The binder covered a stretch of β-sheet, an adjoining helix and nearby loops on a PRELI/MSF1 domain-containing protein from Ustilaginomycotina. This surface mixed nonpolar patches with charged side chains and exposed backbone.

Target sequence: MPKTFEQEQRFSYPWHETANAVWNKYPNPHAEHVVSVDVLSQSIDPTSGSLRTERIIGVRQGAPGWLKRIVGASDDTYVREVVMVNPLTKSFQMSSTNLSLSDYMLVKEYITYLPSPIPEETVFRQVAHITCTNFFSGLLSSAGRKVEEWSYTRFNDNAAKGRDGLQSVLQSLYRSASTSPT

Starting minibinder, 63 residues: MLEPVMELIEEPNEKRRRRIEKLIKLIGKGDFDDLYDLLRNSDDNRDDEKKVINLYFQVLKES

In silico complex, binder last:
Amino acid sequence: MPKTFEQEQRFSYPWHETANAVWNKYPNPHAEHVVSVDVLSQSIDPTSGSLRTERIIGVRQGAPGWLKRIVGASDDTYVREVVMVNPLTKSFQMSSTNLSLSDYMLVKEYITYLPSPIPEETVFRQVAHITCTNFFSGLLSSAGRKVEEWSYTRFNDNAAKGRDGLQSVLQSLYRSASTSPT
Amino acid sequence: MLEPVMELIEEPNEKRRRRIEKLIKLIGKGDFDDLYDLLRNSDDNRDDEKKVINLYFQVLKES
């Protein structure tokens, strides 16, 4: 069965500070499994003036032995990520999908950072859709459920580390500016 | 006002351009063994990325 992950969180920092901190998320101690980042392109969207950045992110987080036997999974996986940001409109939208294992499962993630009505806050929203492919139809359907469950648990753990990592970067960059009562 | 940002993005780097073209090709083929080999020798262009992002935010903040 497809799985959906949804999370909303507030960061106690203004939108511009939060959006800037995203680009300093790697390396950090909460994201030790991120072993590479390759920037494929940066461009200005001619319609909106938004900065579009596309990256490949390498993640060293090995599949369990049972999954390796089923699909031949490796210890490194790759994710393609697109970020659209515009500080004039305070828009920040990130989307990603797995490149590795795409014959077997599809993980689509959408993140946005929104300004809050409360100054000095930013609203983080995250949605992910985790689905096994038709490879697991029929006789392999029980294995497909295990793949979805494993992928969801892995995603949930990595998402929590990502939020903690961003908080850590924000405190490092802006701690004195963000200690004011809000 | 975005002209300085676009000039920074478009600075020529033939080695990086060739690497990116090869990465895109390998991703399209699904050839992750060769992709892993290429990514182990990362070009580390995150500093250039950050320069673009910092300039973009600065230019738009001041406008």
């Amino acid at each position: 069965m497809p799985k959906t992950f949804e999370q909303e969180q507030r960061f106690s920092y203004p939108w511009h500070e939060t959006a800037n901190a995203v680009w300093n998320k790697y390396p950090n101690p909460h994201a030790e499994h991120v072993v590479s980042v390759d920037v494929l392109s940066q461009s200005i969207d001619p319609t909106s003036g938004s900065l579009r950045t596309e990256r490949i992110i390498g993640v060293r987080q090995g599949a369990p032995g049972w999954l390796k036997r089923i699909v031949g999974a490796s210890d490194d996986t790759y994710v393609r990520e697109v970020v659209m940001v515009n500080p004039l409109t305070k828009s920040f939208q990130m989307s990603s999908t797995n490149l590795s294992l795409s014959d077997y499962m599809l993980v689509k993630e959408y993140i946005t950072y929104l300004p809050s009505p409360i100054p000095e806050e930013t609203v983080f929203r995250q949605v992910a859709h985790i689905t096994c492919t038709n490879f697991f139809s029929g006789l392999l359907s029980s294995a497909g459920r295990k793949v979805e469950e494993w992928s969801y648990t892995r995603f949930n753990d990595n998402a929590a580390k990502g939020r903690d990592g961003l908080q850590s970067v924000l405190q490092s960059l802006y701690r004195s500016a963000s200690t004011s009562p809000t | 006002m975005l002209e300085p940002v676009m000039e920074l993005i478009e600075e020529p780097n033939e080695k990086r351009r060739r690497r990116i073209e090869k990465l895109i090709k390998l991703i399209g083929k699904g050839d992750f063994d060769d992709l892993y080999d290429l990514l182990r020798n990362s070009d580390d262009n995150r500093d250039d990325e950050k320069k673009v992002i910092n300039l973009y935010f600065q230019v738009l903040k001041e406008s």

Binder helices 1 to 3 lay mainly against the strands, while helix 4 reached both the strands and the target helix. All structures and outcomes here were predicted by models, and none was checked by experiment.

## Trial 1: L39M, F57W, L60V

Predicted affinity fell sharply with L39M, F57W and L60V. Binder L39 had rested on target D38 and Y78, F57 on target A19, V85 and P87, and L60 on target P87 and L88. The variant could not be placed reliably, but a larger ring beside a shorter side chain may have fitted poorly around target P87.

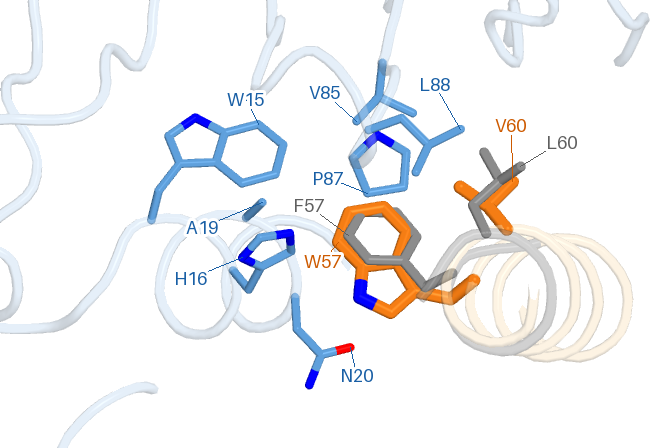
F57W and L60V near target A19, V85, P87 and L88, with old side chains gray, new ones orange and target residues blue. These views use one predicted model apiece and draw its polar contacts as dashes; the text follows the consensus of the predictions, so the two can differ.

## Trial 2: L39M, D44E, I53V

The calculation strongly disfavored L39M, D44E and I53V. Methionine added target I56, valine kept target W23, and binder loop position 44 still had no lasting contact. Elsewhere, binder L23 left target L40, and binder F32 replaced Y36 against target Y78. The interface had shifted, but no single change could be blamed.

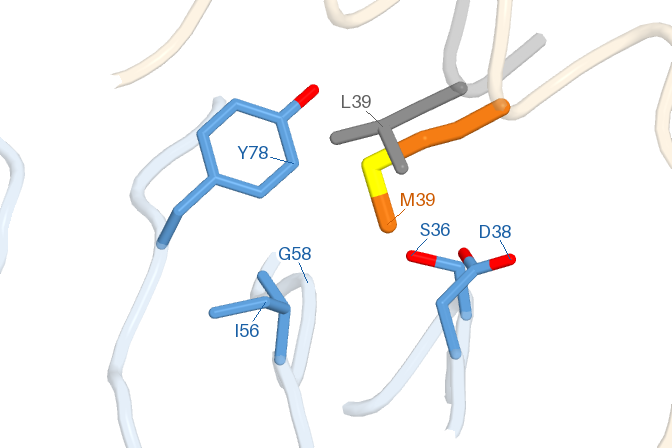
L39M beside target D38, I56 and Y78.

## Trial 3: D48E, Y56M

D48E with Y56M brought a large fall in predicted affinity. Binder Y56, on helix 4, had nestled among target I44, S50, L51, V85 and P87, hydrogen-bonding to the backbone of G49, L51 and V85. Methionine kept most of the packing but lost those bonds, a likely cause, since binder D48 had only grazed target Q42.

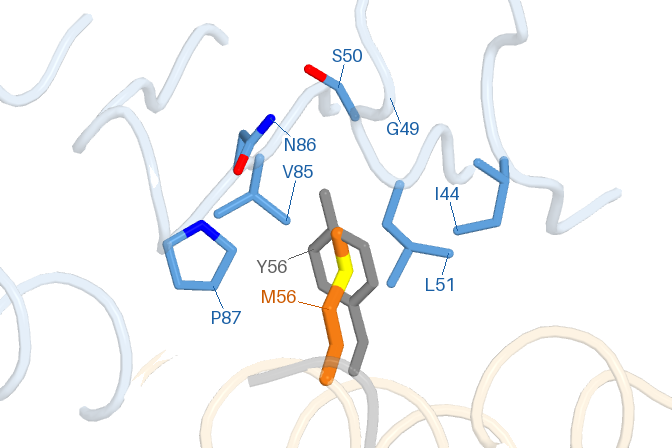
Y56M among target I44, G49, L51, V85 and P87.

## Trial 4: I27M, Y56I

I27M and Y56I were heavily disfavored by the calculation, which found no dependable binding arrangement. Binder I27, on helix 2, had touched target L99. At binder position 56, isoleucine lacked tyrosine's reach and hydroxyl, which may have contributed.

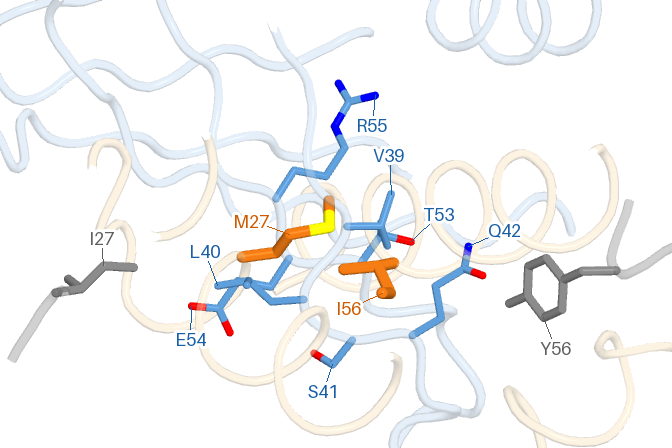
The Y56I and I27M variant laid onto the earlier pose, with target V39, L40, Q42 and R55.

## Trial 5: I27Q, F32A, R46V

With I27Q, F32A and R46V, predicted affinity fell steeply. Binder I27 and, marginally, F32 had met target L99, while binder R46 lay against target V37. Less nonpolar surface near target L99 was a plausible cost, though the new complex was too uncertain to interpret.

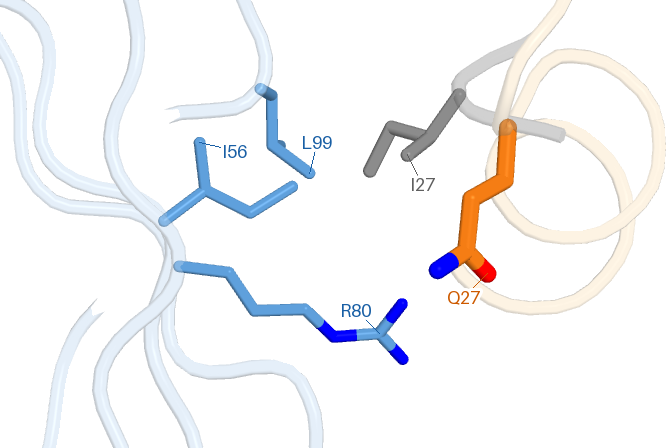
I27Q overlaid on the earlier pose, near target I56, R80 and L99.

## Trial 6: D43Q, K50R, Y56L

Combining D43Q, K50R and Y56L made predicted affinity fall far, and no clear pose emerged. Binder D43 had only brushed target D38, and K50 target W23 and N24. Suspicion therefore rested on leucine, whose side chain could not form hydrogen bonds as tyrosine's could.

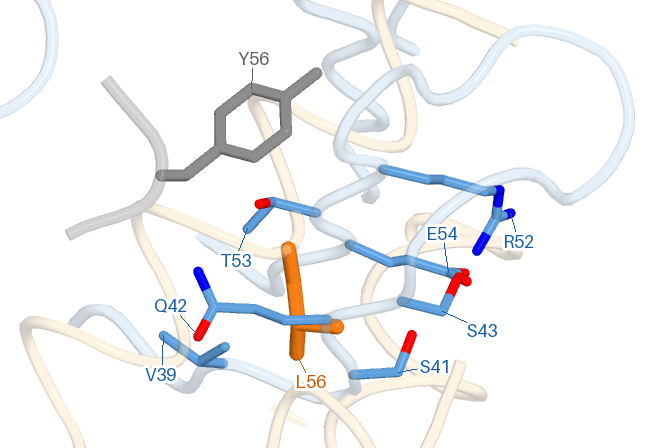
Y56L superimposed on the earlier pose, with target V39, Q42, S43 and T53.

## Trial 7: L23I, L38V, K61E

Predicted affinity rose with L23I, L38V and K61E. Isoleucine on helix 2 sat against target L40, as leucine had, and binder positions 38 and 61 had no stable target contact before or after. The contacts did not explain the gain. All three changes were carried forward into the running best.

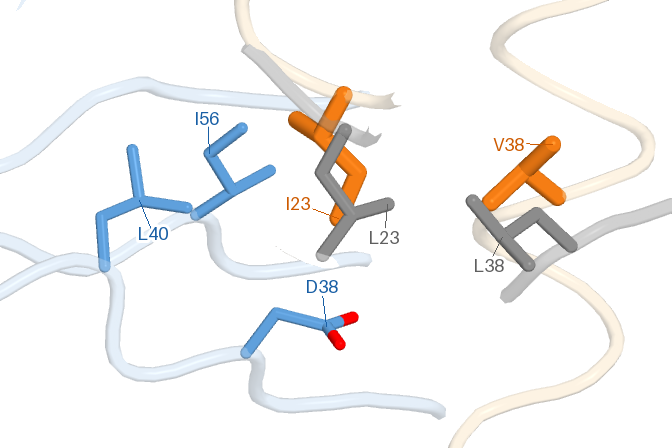
L23I and L38V with target D38, L40 and I56.

## Trial 8: I27S, I53L, F57D

I27S, I53L and F57D were strongly disfavored by the calculation. Binder I27 had made only glancing contacts, whereas I53 had covered target W23 and L51, and F57 target A19, V85 and P87. No trustworthy pose remained, but burying aspartate's charge in that nonpolar patch would probably have been costly.

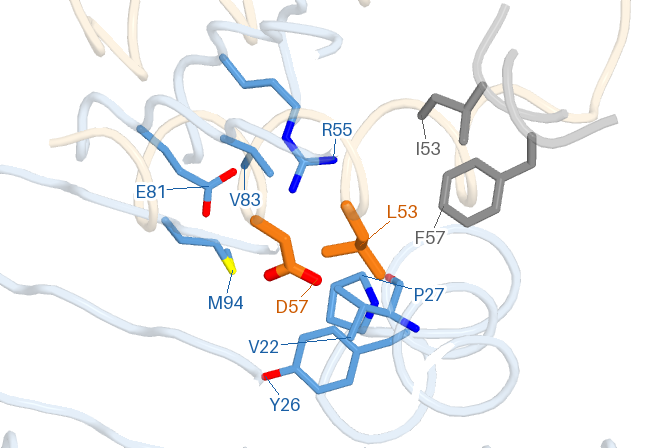
F57D and I53L laid onto the earlier pose, with target V22, Y26, R55 and V83.

## Trial 9: Y56R, L60F

Y56R with L60F sent predicted affinity far below the running best, leaving the binder's placement unresolved. Both original residues had leaned on target P87. A flexible, charged side chain may have suited tyrosine's largely nonpolar site poorly, and phenylalanine may have crowded the target loop.

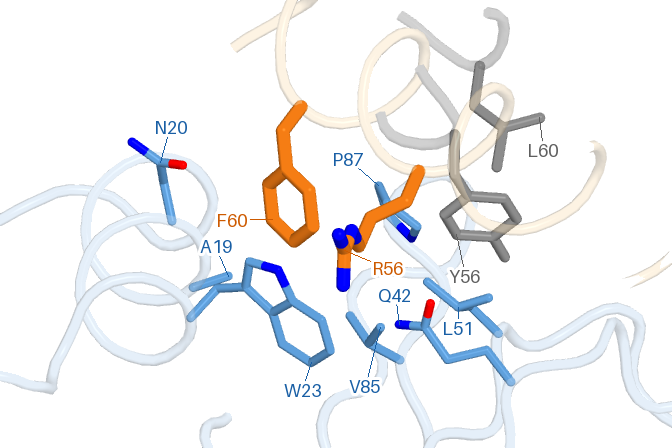
Y56R and L60F with target W23, L51, V85 and P87.

## Trial 10: N54S, L60A

The calculation disfavored N54S with L60A. Binder position 54 made no persistent contact either way. Alanine still reached target P87 and L88, but presumably buried less of that loop than leucine had.

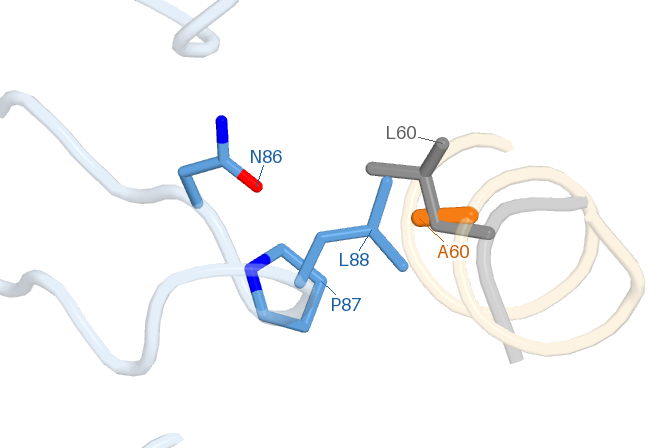
L60A beside target N86, P87 and L88.

## Trial 11: I23L, Y36K, L39M

A large fall in predicted affinity followed I23L, Y36K and L39M. On helix 3, lysine kept target Y78, lost S100 and formed a salt bridge with D76. Leucine and methionine each added contact with target D38. These mostly richer contacts did not account for the loss, a reminder that a new salt bridge guarantees nothing.

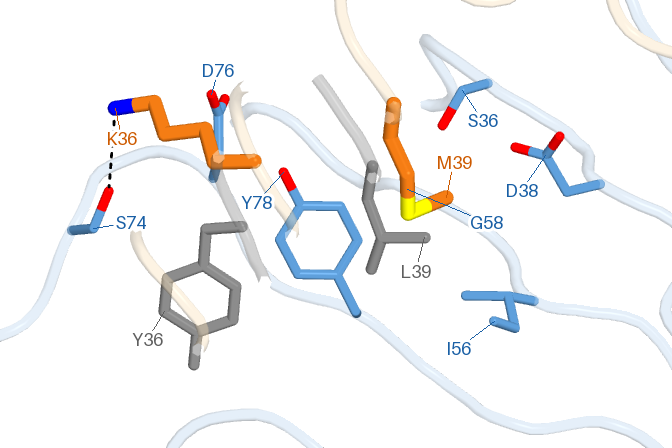
Y36K and L39M near target D38, I56, D76 and Y78.

## Trial 12: M6K, E49Q

Predicted affinity fell with M6K and E49Q. Binder E49, on helix 4, had formed a salt bridge with target R55. Neutral glutamine offered a hydrogen bond instead and lost contact with target W23 and Q42. The missing charge pair was a likely cause, although lysine on helix 1 also settled against nonpolar target I44.

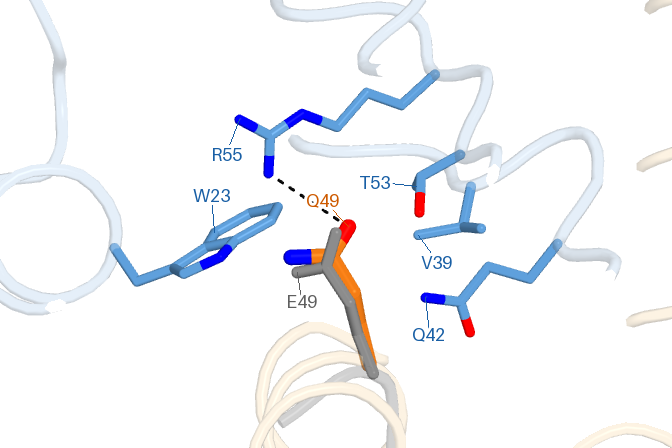
E49Q among target W23, V39, Q42, T53 and R55.

## Trial 13: K50E, S63K

K50E and S63K were disfavored by the calculation. Binder K50 had skimmed target W23 and N24, glutamate skimmed only N24, and the binder's last residue stayed free of the target. Such faint contacts left the result unexplained.

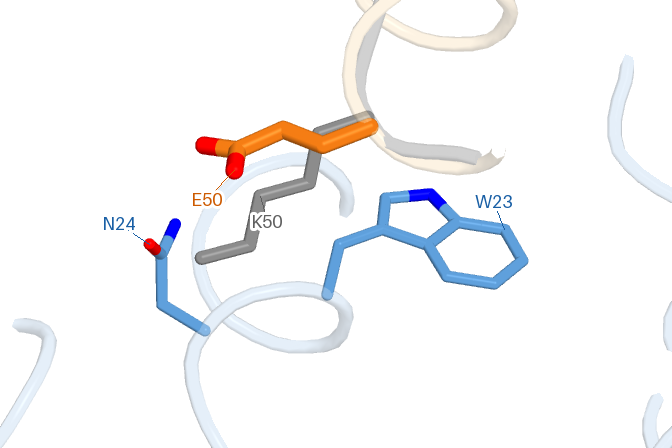
K50E near target W23 and N24.

## Trial 14: I9D, N54D, F57M

After I9D, N54D and F57M, predicted affinity fell greatly, and the binder had no convincing placement. Binder I9 had lain along target Q42 and S43, while N54 had no regular partner. Introducing charge at binder position 9, or losing the flat ring against target A19, V85 and P87, could each have mattered.

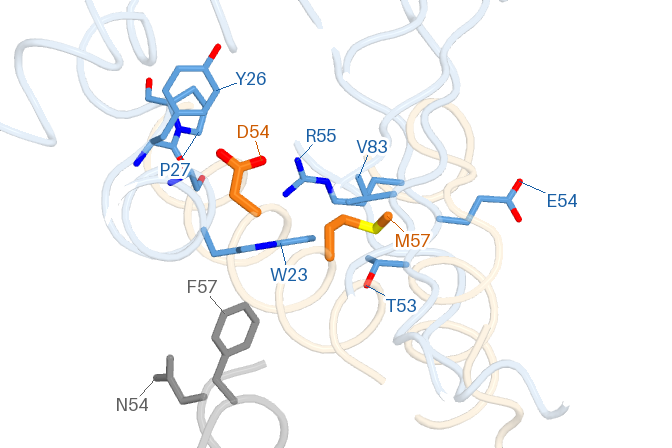
F57M and N54D overlaid on the earlier pose, with target V22, W23, Y26 and R55.

## Trial 15: Y36R, I53V

The calculation favored Y36R with I53V. Arginine kept target Y78 but released S100, and valine retained target W23 and L51. Binder F32 gained target Y78 and S100, while binder I27 took over target I56 from L39. This repacking may have helped, as may arginine's ability to lie against an aromatic ring, but neither change was isolated. Both joined the running best.

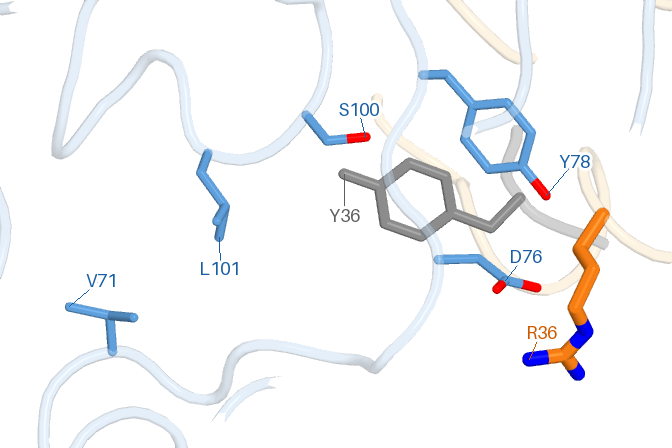
Y36R near target D76, Y78 and S100.

## Trial 16: E14K, L39M

With E14K and L39M, predicted affinity fell. Methionine kept target Y78 but exchanged D38 for S36 and I56, whereas binder position 14 held no sustained contact. Every trial containing L39M had lost ground, suggesting that branched leucine fitted this sheet better, though methionine was never tried alone.

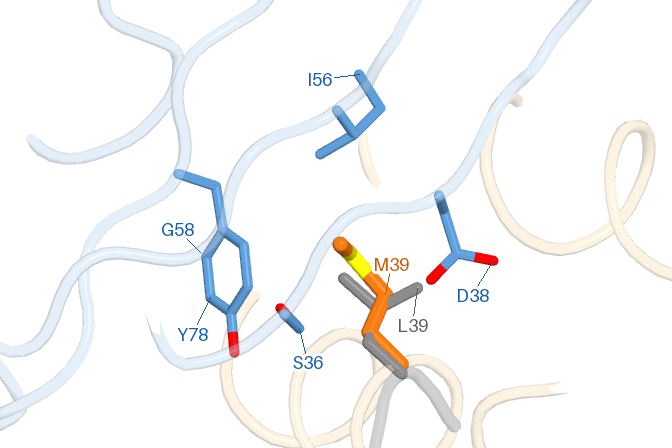
L39M beside target S36, D38, I56 and Y78.

## Trial 17: I23L, I27F, V53I

I23L, I27F and V53I were heavily disfavored by the calculation, and no reliable complex formed. Two changes restored starting residues, facing target L40 and target W23 and L51. The untried one, phenylalanine, may have been too bulky against target I56 and L99.

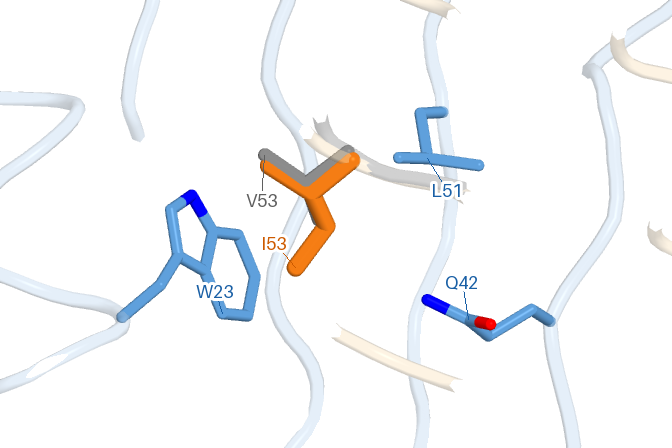
V53I near target W23, Q42 and L51.

## What the predictions favored

The overall best came from trial 15 and carried L23I, Y36R, L38V, I53V and K61E.

Final sequence: MLEPVMELIEEPNEKRRRRIEKIIKLIGKGDFDDLRDVLRNSDDNRDDEKKVVNLYFQVLEES

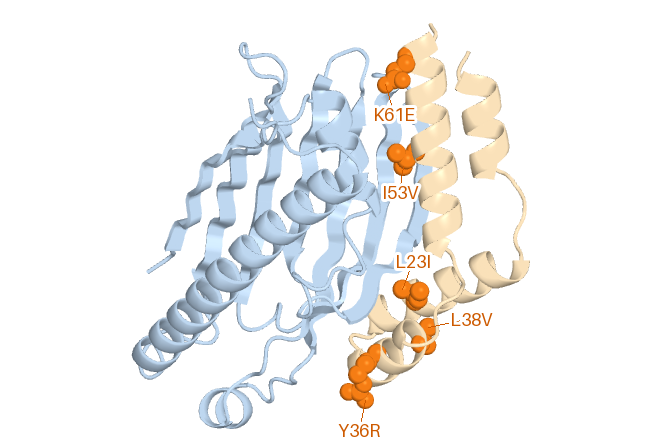
The final complex, with the target pale blue, the binder pale orange and side chains differing from the start as orange spheres.

On binder helix 4, the predictions favored tyrosine at 56 for packing and backbone hydrogen bonds, phenylalanine at 57 and leucine at 60 around target P87, and glutamate at 49 opposite target R55. A branched nonpolar residue at 53, valine in the best design, covered target W23.

On helices 2 and 3, they favored isoleucines at 23 and 27 against target L40, I56 and L99, with binder F32, R36 and L39 around target Y78. Binder R19 and R40 paired with target D38 and D76, respectively.

Because changes always came in groups, these preferences remained inferences. The predictions argued against replacing binder Y56 or F57, shrinking L60, neutralizing E49, placing methionine at 39, or putting polar or bulky side chains at 27.